# Shaping a minibinder against a pyridoxamine 5'-phosphate oxidase family protein

The target is a pyridoxamine 5'-phosphate oxidase family protein from Propionibacteriaceae. Its site spans several strands, their neighbouring loops and part of a helix, with a mixture of nonpolar, hydroxyl-bearing and charged side chains.

Target sequence: MKLSFCVTTTTSASTWRTCRRCATGGWGNCKLPHVIPGYFVTIEADECLRLLGEGSIGRVAWASSRGLQVLPVSYTLVGNAVVFTIAEGTVLDELTQPVDVAFEVDDLDVSTSTGWSVMAQGRTAPFAGDPDALRSLPWVPGHNDVPVAVELGFLAGRSVSAETH

The binder has 90 residues and meets this surface mainly through its strands and a helix.

Starting binder sequence: PPPERTFRLDAKVLKDGRWSSYEVEARATQLPGGRGRMFLRRYNLERGRTQPVELRLPSPAPETSDEAALALLAFLARNADEVIVTPIPQ

This is the structural model for those sequences.
């Protein structure tokens, strides 16, 4: 598909838009640069933390007594720690003790065919912070749920990149 | 560290009958060999999510918001039915 662009300029602003078919005259001369399919690039740690702070659902993974586990949890970011609650009577009960875990969040924007993922590593500990931080969790914890924090150590993030020509 | 320019852009993307709106921070730097690079931190206003993207350019790094807007337009148009980009004054 061959794409062109149009620009409309006022004294204070310009508007740039795609044009599938240029009107007769000068519009057909404004070809868009060609874009080569992207690849993944590393996201810096501070951006990884911002992305984690925007999210609400992640996955916790650990070597459990019942084999490798990966389970979704709702979470909030408090400082440099992810915080989520543990329902009693589940395999998640193991996380109330100090356990090394991986924590992962991702997102896909289908409108632009882009995505990113962030993985963190840390160890579980009791949440000792302000209980009001837990009010931001996406769903309501049960009244026996135990709050657990994972202080984030290692962070690794990736996003889509692209090249224009 | 290489010199960096930051541009603010508004972008609207039409895909499959749906418009999505983004506030975009574009941080432009010069790569070795004379090619530009833009790191796009795009915040989707409907979903409340940020979408980071690195964009490598065939030309030197943008020096104006209009140059950054054109690069963003080309990137978004690769997968969209319509795209509208407007620089936001600093």
């Amino acid at each position: 598909m061959k794409l062109s662009f149009c620009v409309t300029t006022t004294t204070s602003a310009s508007t740039w838009r795609t044009c599938r078919r240029c009107a007769t005259g000068g519009w057909g001369n404004c070809k868009l640069p060609h874009v080569i399919p992207g690849y993944f690039v590393t996201i810096e740690a501070d951006e990884c933390l911002r992305l984690l702070g925007e999210g609400s659902i992640g996955r916790v993974a650990w070597a459990s007594s019942r084999g490798l586990q990966v389970l979704p949890v709702s979470y909030t970011l408090v400082g440099n720690a992810v915080v989520f609650t543990i329902a009693e009577g589940t395999v998640l009960d193991e996380l109330t003790q100090p356990v090394d875990v991986a924590f992962e969040v991702d997102d896909l924007d289908v409108s632009t065919s882009t995505g990113w993922s962030v993985m963190a590593q840390g160890r579980t500990a009791p949440f000792a912070g302000d209980p009001d931080a837990l009010r931001s969790l996406p769903w309501v914890p049960g009244h026996n749920d135990v709050p657990v924090a994972v202080e984030l150590g290692f962070l690794a993030g990736r996003s889509v990149s692209a090249e224009t020509h | 560290p290489p010199p960096e320019r930051t541009f603010r852009l508004d972008a609207k993307v039409l895909k499959d009958g749906r418009w999505s709106s983004y506030e975009v921070e574009a941080r432009a730097t010069q790569l070795p060999g004379g090619r530009g690079r833009m790191f796009l931190r795009r915040y989707n206003l409907e979903r409340g999510r940020t979408q980071p993207v690195e964009l490598r350019l065939p030309s030197p790094a943008p020096e104006t918001s209009d140059e950054a807007a054109l690069a963003l337009l080309a990137f978004l148009a690769r997968n969209a039915d319509e795209v509208i980009v407007t620089p936001i004054p600093q």

All structures and binding effects described here are computed, and none has been tested by experiment. Each candidate is made from the best design so far, and its edits carry forward only if it improves on that design. Target residues are always identified as such; all others belong to the binder.

## Strand 1 and the strand 4 edge

Introducing V13I is predicted to lower binding to the target. V13, on strand 1, only grazes target S111 and T112. Isoleucine adds one methylene group, which may crowd this spot, but the candidate has no reliable bound arrangement in which to check that idea. Valine stays.

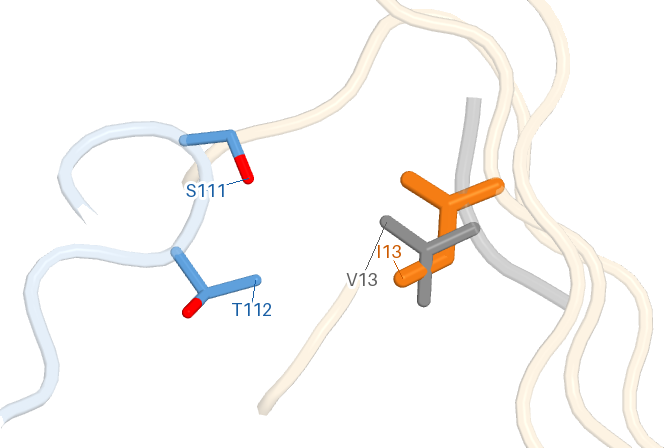
V13I beside target S111 and T112, with the old side chain gray, the new one orange and target residues blue. Here and below, any dashes link polar atoms that lie close in one sampled model; the text goes by what most predictions agree on, which may be fewer bonds.

The variant combining T50S, R56M and P58E, modelled against the target, shows a gain in affinity. On strand 4, S50 keeps threonine's hydrogen bonds to target E54 and W116 while giving up contact with target L51. Previously, R56 paired its backbone with target A162 and T164, and the loop residue P58 lay against target T164 and H165. Now M56 and E58 form backbone hydrogen bonds with target I36 and H34, respectively.

This edge of the binder has changed partners, and new contacts join L55 to target V35, R78 to target P37 and Y43 to target E54, although L70 loses target F5. Replacing proline supplies a backbone NH that could help the pairing, but no single edit can take the credit. All three carry forward.

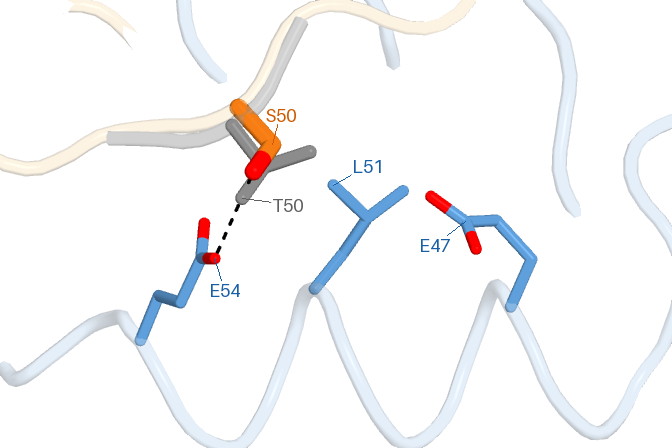
T50S with target E47, L51 and E54.

## The sheet away from the target

Against the best design so far, the S21T variant ties on predicted affinity. Neither side chain at this strand 2 position keeps a contact with the target, so the extra methyl group presumably has little to act on. Elsewhere, L70 regains target F5 and N79 loses target T164. Serine stays.

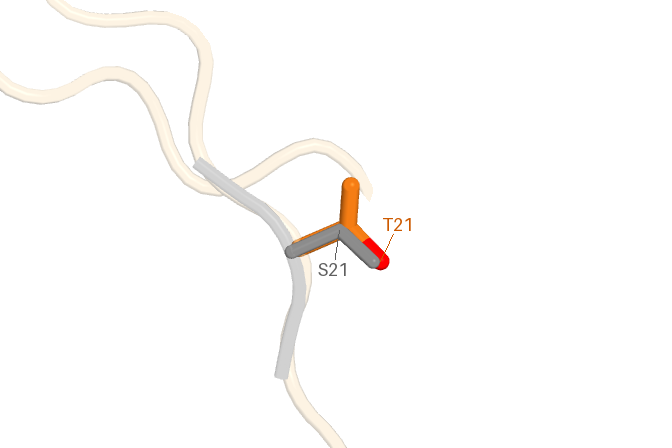
S21T, with no target residue near enough to draw.

Introducing L9P is expected to weaken binding. Position 9, on strand 1, has no lasting target contact before or after the edit. Proline lacks a backbone NH and fits strands poorly, so it may distort the supporting sheet. Consistent with this, R49 loses its hydrogen bond to the backbone of target E54 and L55 loses target V35, although R42 settles against target T112. The edit is dropped.

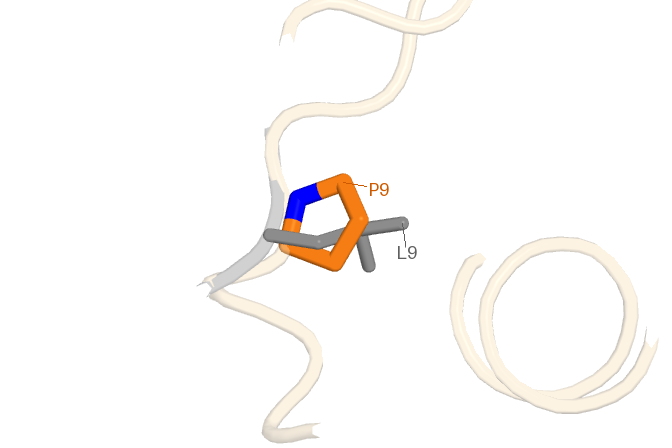
L9P, with no target residue close enough to appear.

## Strand 4 and the neighbouring helix

Variant M56L, assessed against the target, shows essentially no change in computed affinity. Both residues pair with target I36 through the backbone, an interaction that leucine can supply as readily as methionine. M56 stays.

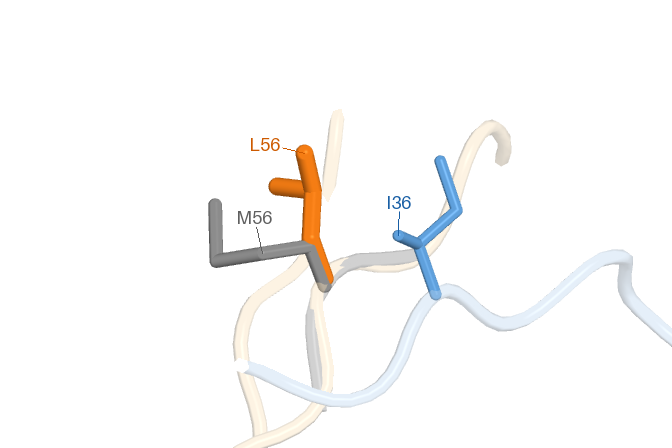
M56L next to target I36.

Against the best design so far, the F75Y variant loses heavily on predicted affinity. F75, on the helix, rests against target P37, a good nonpolar partner for an aromatic ring. Tyrosine adds a hydroxyl that may find neither room nor a hydrogen-bond partner there. This remains an inference, since the candidate cannot be placed on the target with confidence. Phenylalanine is retained.

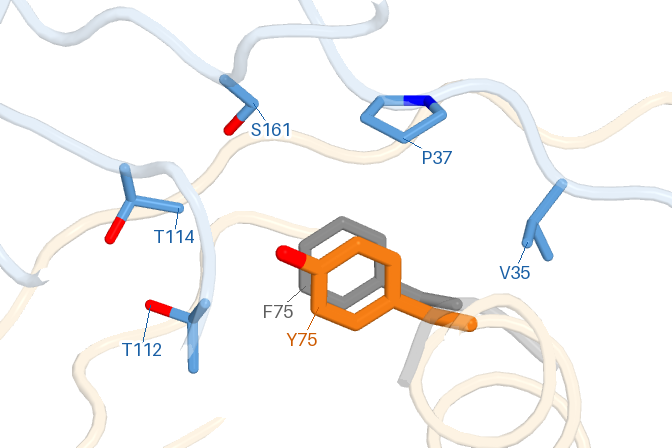
F75Y among target V35, P37, T112, T114 and S161.

Introducing L57G is predicted to lower binding sharply. L57, on strand 4, only brushes target H34 and V35, so its direct contacts do not explain why the candidate lacks a dependable binding mode. Glycine removes the side chain and loosens the backbone, which may unsettle the stretch between the paired residues M56 and E58. Leucine stays.

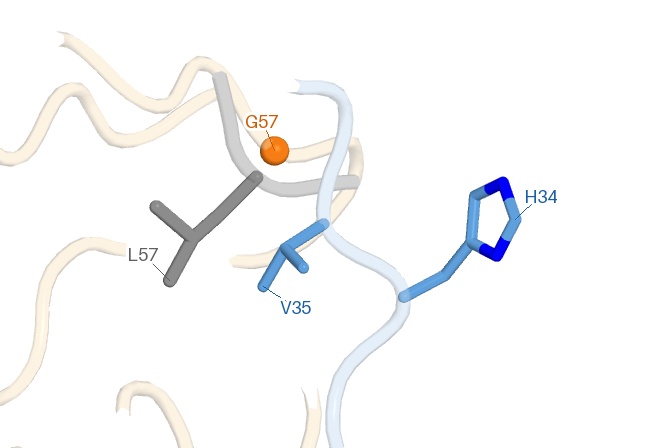
L57G laid onto the earlier design's pose, beside target H34 and V35.

## Strand 3 and its surroundings

The variant carrying R42H, N44I and Q51V, modelled against the target, shows a large loss in affinity. Before the edits, R42 on strand 3 hydrogen-bonds to target T112 and T114, and nearby N44 skims target D109. Q51, on strand 4, hydrogen-bonds to target D107 and lies against target D109.

No trustworthy complex emerges afterwards. Valine cannot reproduce glutamine's side-chain hydrogen bond, and both it and isoleucine bring hydrocarbon near acidic groups. These are plausible costs, but the three effects cannot be separated, and none of the edits is kept.

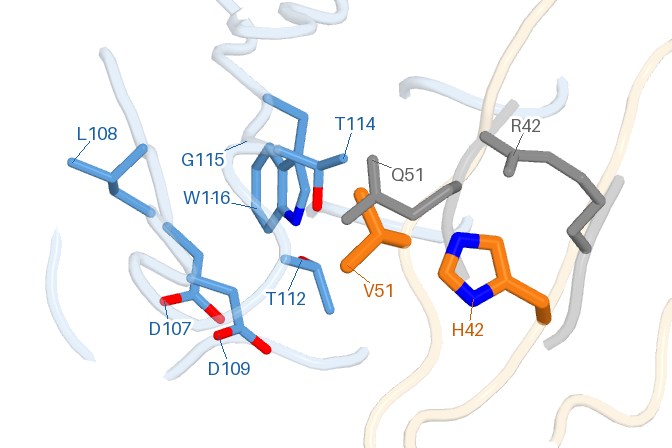
Q51V and R42H with target residues including D107, D109, T112 and T114.

Against the best design so far, the variant with Y43R, M56L and S65P loses by a wide margin on predicted affinity. Its placement is uncertain, leaving only the old contacts as a guide. Y43 lies against target E54, M56 pairs with target I36, and S65, on the helix, has no regular target partner. Because M56L was tolerated alone, suspicion falls on replacing the aromatic ring, putting proline in the helix, or the combination. The candidate is set aside.

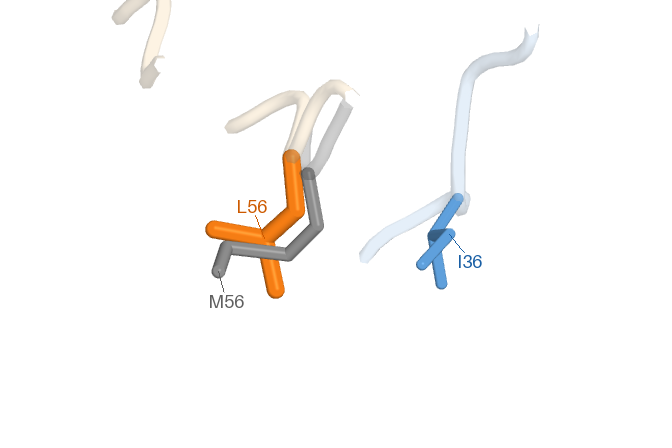
The M56L edit of this candidate, beside target I36.

Introducing R42L is predicted to raise binding substantially. Arginine's hydrogen bonds to target T112 and T114 give way to leucine packing against target T112. Contacts also form between V13 and target S111, R49 and target E54, and Q51 and target T114, while N79 loses target T164 and I84 loses target R17.

Threonine offers a methyl group as well as a hydroxyl. Leucine may use that nonpolar surface while avoiding the cost of partly burying a charge, which would explain how giving up hydrogen bonds can pay. R42L carries forward.

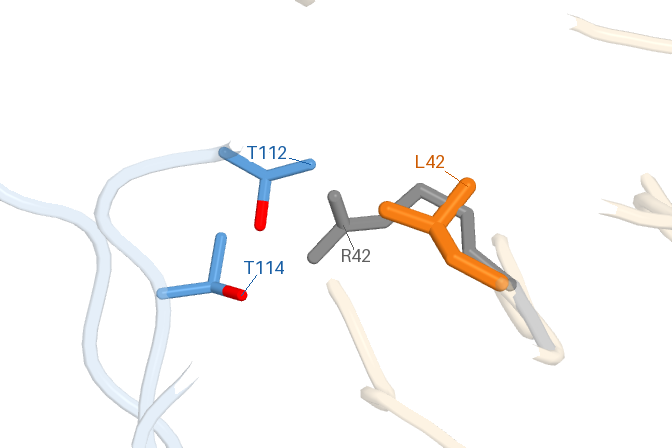
R42L with target T112 and T114.

Variant F39R, evaluated against the target, shows about the same computed affinity. F39 has no persistent target contact in the best design so far, whereas arginine forms a salt bridge with target E44. I84 also regains target R17. The new ion pair may do little more than repay the lost hydration of its charges. F39 stays.

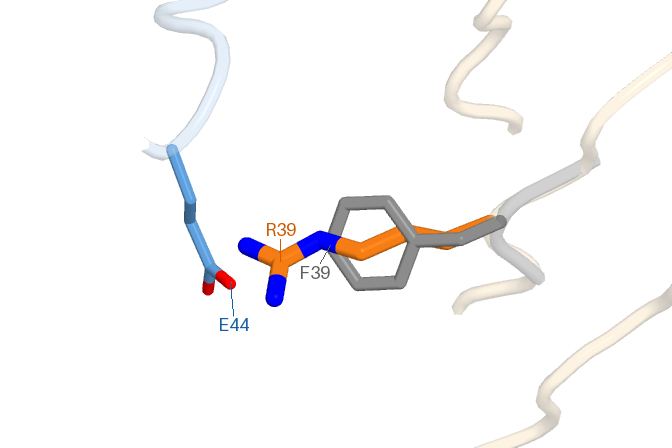
F39R with target E44.

## The helix face and flanking strands

Against the best design so far, the variant with A69R, A71G and F75L loses on predicted affinity. All three edits lie in the helix. A69 fits against target W16, a contact that arginine does not keep. Position 71 remains at the fringe of target P33 and V35, while L75 keeps target P37 but loses phenylalanine's reach to target T114.

In addition, D66 loses its hydrogen bond to target W16, L73 loses target R17 and L42 loses target T112, though I84 gains target R17. The helix seems less well seated, perhaps with added flexibility from glycine, but the responsible edit is not isolated. None is kept.

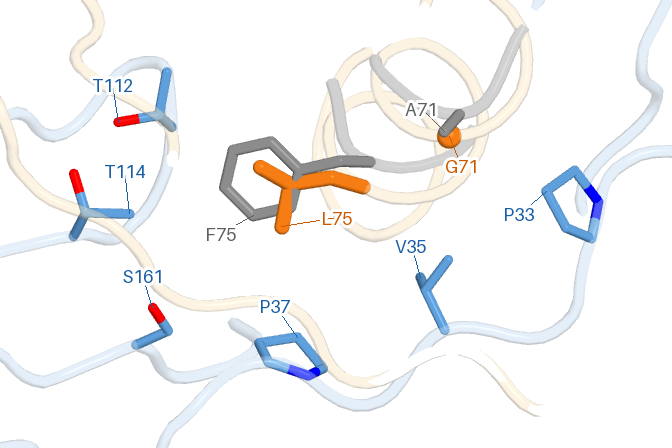
F75L and A71G with target residues including P33, V35, P37 and T114.

Introducing L55Y, L70M and F75L is expected to lower binding. Y55 preserves leucine's contacts with target V35 and P37, and M70 preserves those with target F5 and W16. L75, however, leaves target P37 and T114 and only just reaches target V35.

Nearby packing shifts: M56 gains target I36, L57 gains target P33, and R78 gains target V35 as A74 loses it. F75L is common to this candidate and the previous one, which suggests that the ring matters, although that edit is not tested alone. The candidate is dropped.

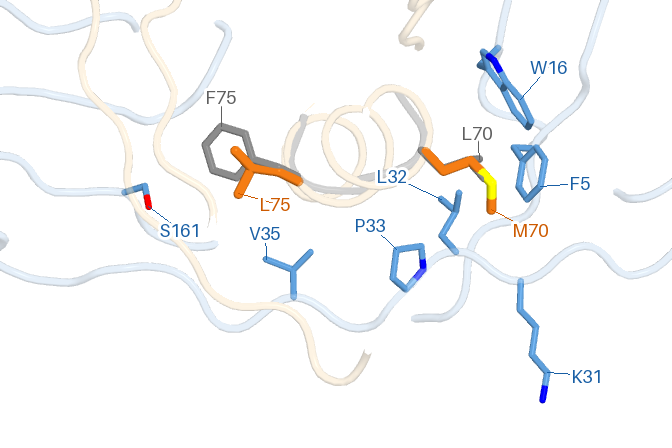
L70M and F75L with target residues including F5, W16, P33 and V35.

The variant combining L57Y, D66P and V85Y, modelled against the target, shows a steep loss in affinity. Beforehand, L57 lightly meets target H34 and V35, D66 touches and hydrogen-bonds to target W16, and V85 on strand 5 pairs with the backbone of that same tryptophan. The candidate has no well-defined docking position. Proline could remove the hydrogen bond at position 66, and either tyrosine could be too bulky, but the cause is unresolved. All three edits are discarded.

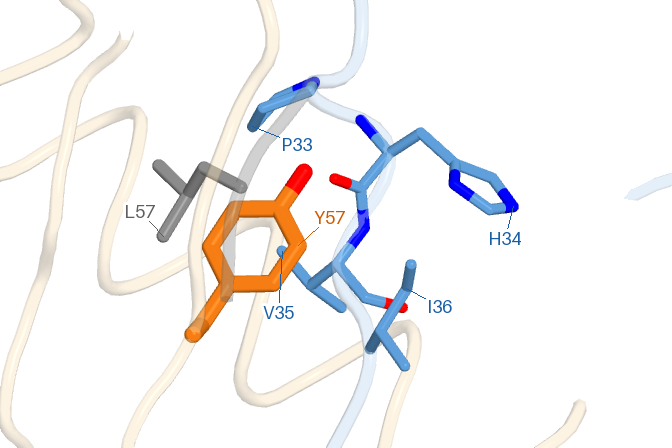
L57Y laid onto the earlier design's pose, with target P33, H34, V35 and I36.

## Hydrogen bonds along strand 4

Against the best design so far, the M56R variant ties on predicted affinity. Restoring the starting arginine leaves the backbone pairing with target I36 intact, and I84 picks up target R17. Methionine, leucine and arginine all support this pairing, which suggests that the earlier three-edit gain owed more to T50S, P58E or both than to R56M. Methionine stays.

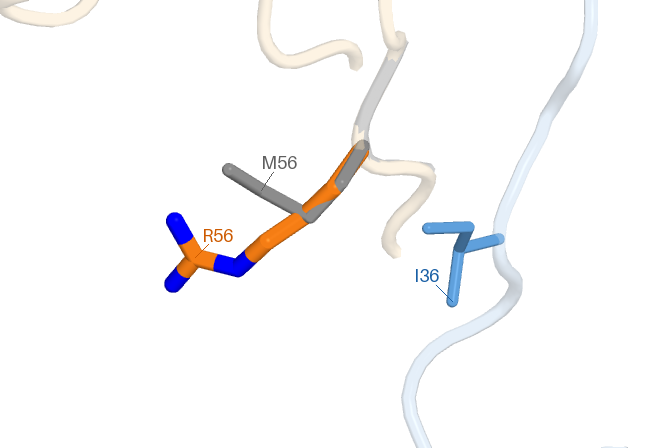
M56R beside target I36.

Introducing S50K is predicted to reduce binding. Serine hydrogen-bonds to target E54 through both backbone and side chain. Lysine replaces those bonds with packing and a salt bridge, while keeping the backbone bond to target W116. Its neighbour R49 loses its hold on target E54 and instead forms a salt bridge with target D107, and V13 loses target S111.

New hydrogen bonds from N44 to target D109 and from R47 to the backbone of target L108 apparently do not compensate. A small hydroxyl-bearing residue seems to suit this spot better than a long one of complementary charge. Serine stays.

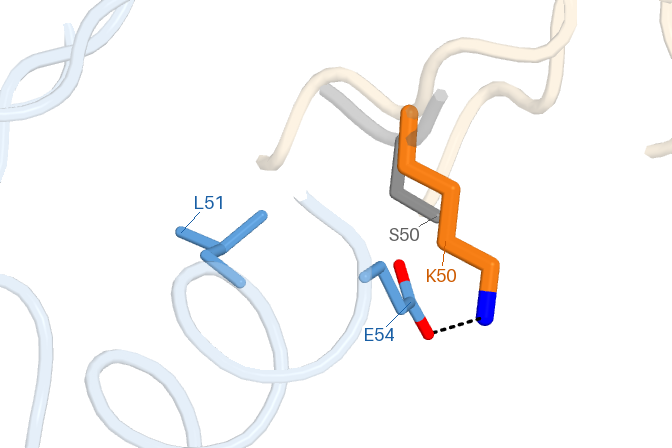
S50K with target L51 and E54.

## The whole interface

The best design overall carries R42L, T50S, R56M and P58E. It is predicted to bind far better than the starting design, and its interface is modelled with confidence.

Final binder sequence: PPPERTFRLDAKVLKDGRWSSYEVEARATQLPGGRGRMFLRLYNLERGRSQPVELMLESPAPETSDEAALALLAFLARNADEVIVTPIPQ

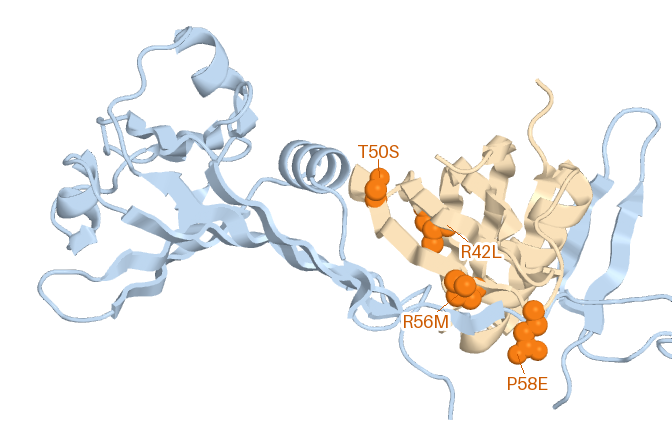
The final complex, with the target pale blue, the binder pale orange and the side chains that differ from the start as orange spheres.

The predictions favor a binder that pairs its backbone with two stretches of the target. Binder E54, M56 and E58 meet target G38, I36 and H34, while V83 and V85 meet target T18 and W16. Position 56 accepts several side chains, whereas position 57 fares much better with leucine than with glycine.

Among side chains, the models favor leucine at 42 against target T112, phenylalanine at 75 against target P37 and T114, and a small hydrogen-bonding residue at 50 beside target E54. The preferred design also keeps polar Y22, R47 and Q51 facing target D107 and D109, and nonpolar A69, L70 and L73 around target W16, although these positions are not tested individually.

The predictions discourage proline at strand position 9, extra bulk at 13, tyrosine at 75 and probably leucine there too. They also give no reason to add a salt bridge for its own sake: the one at position 39 brings no expected gain, and the one at position 50 comes with weaker predicted binding.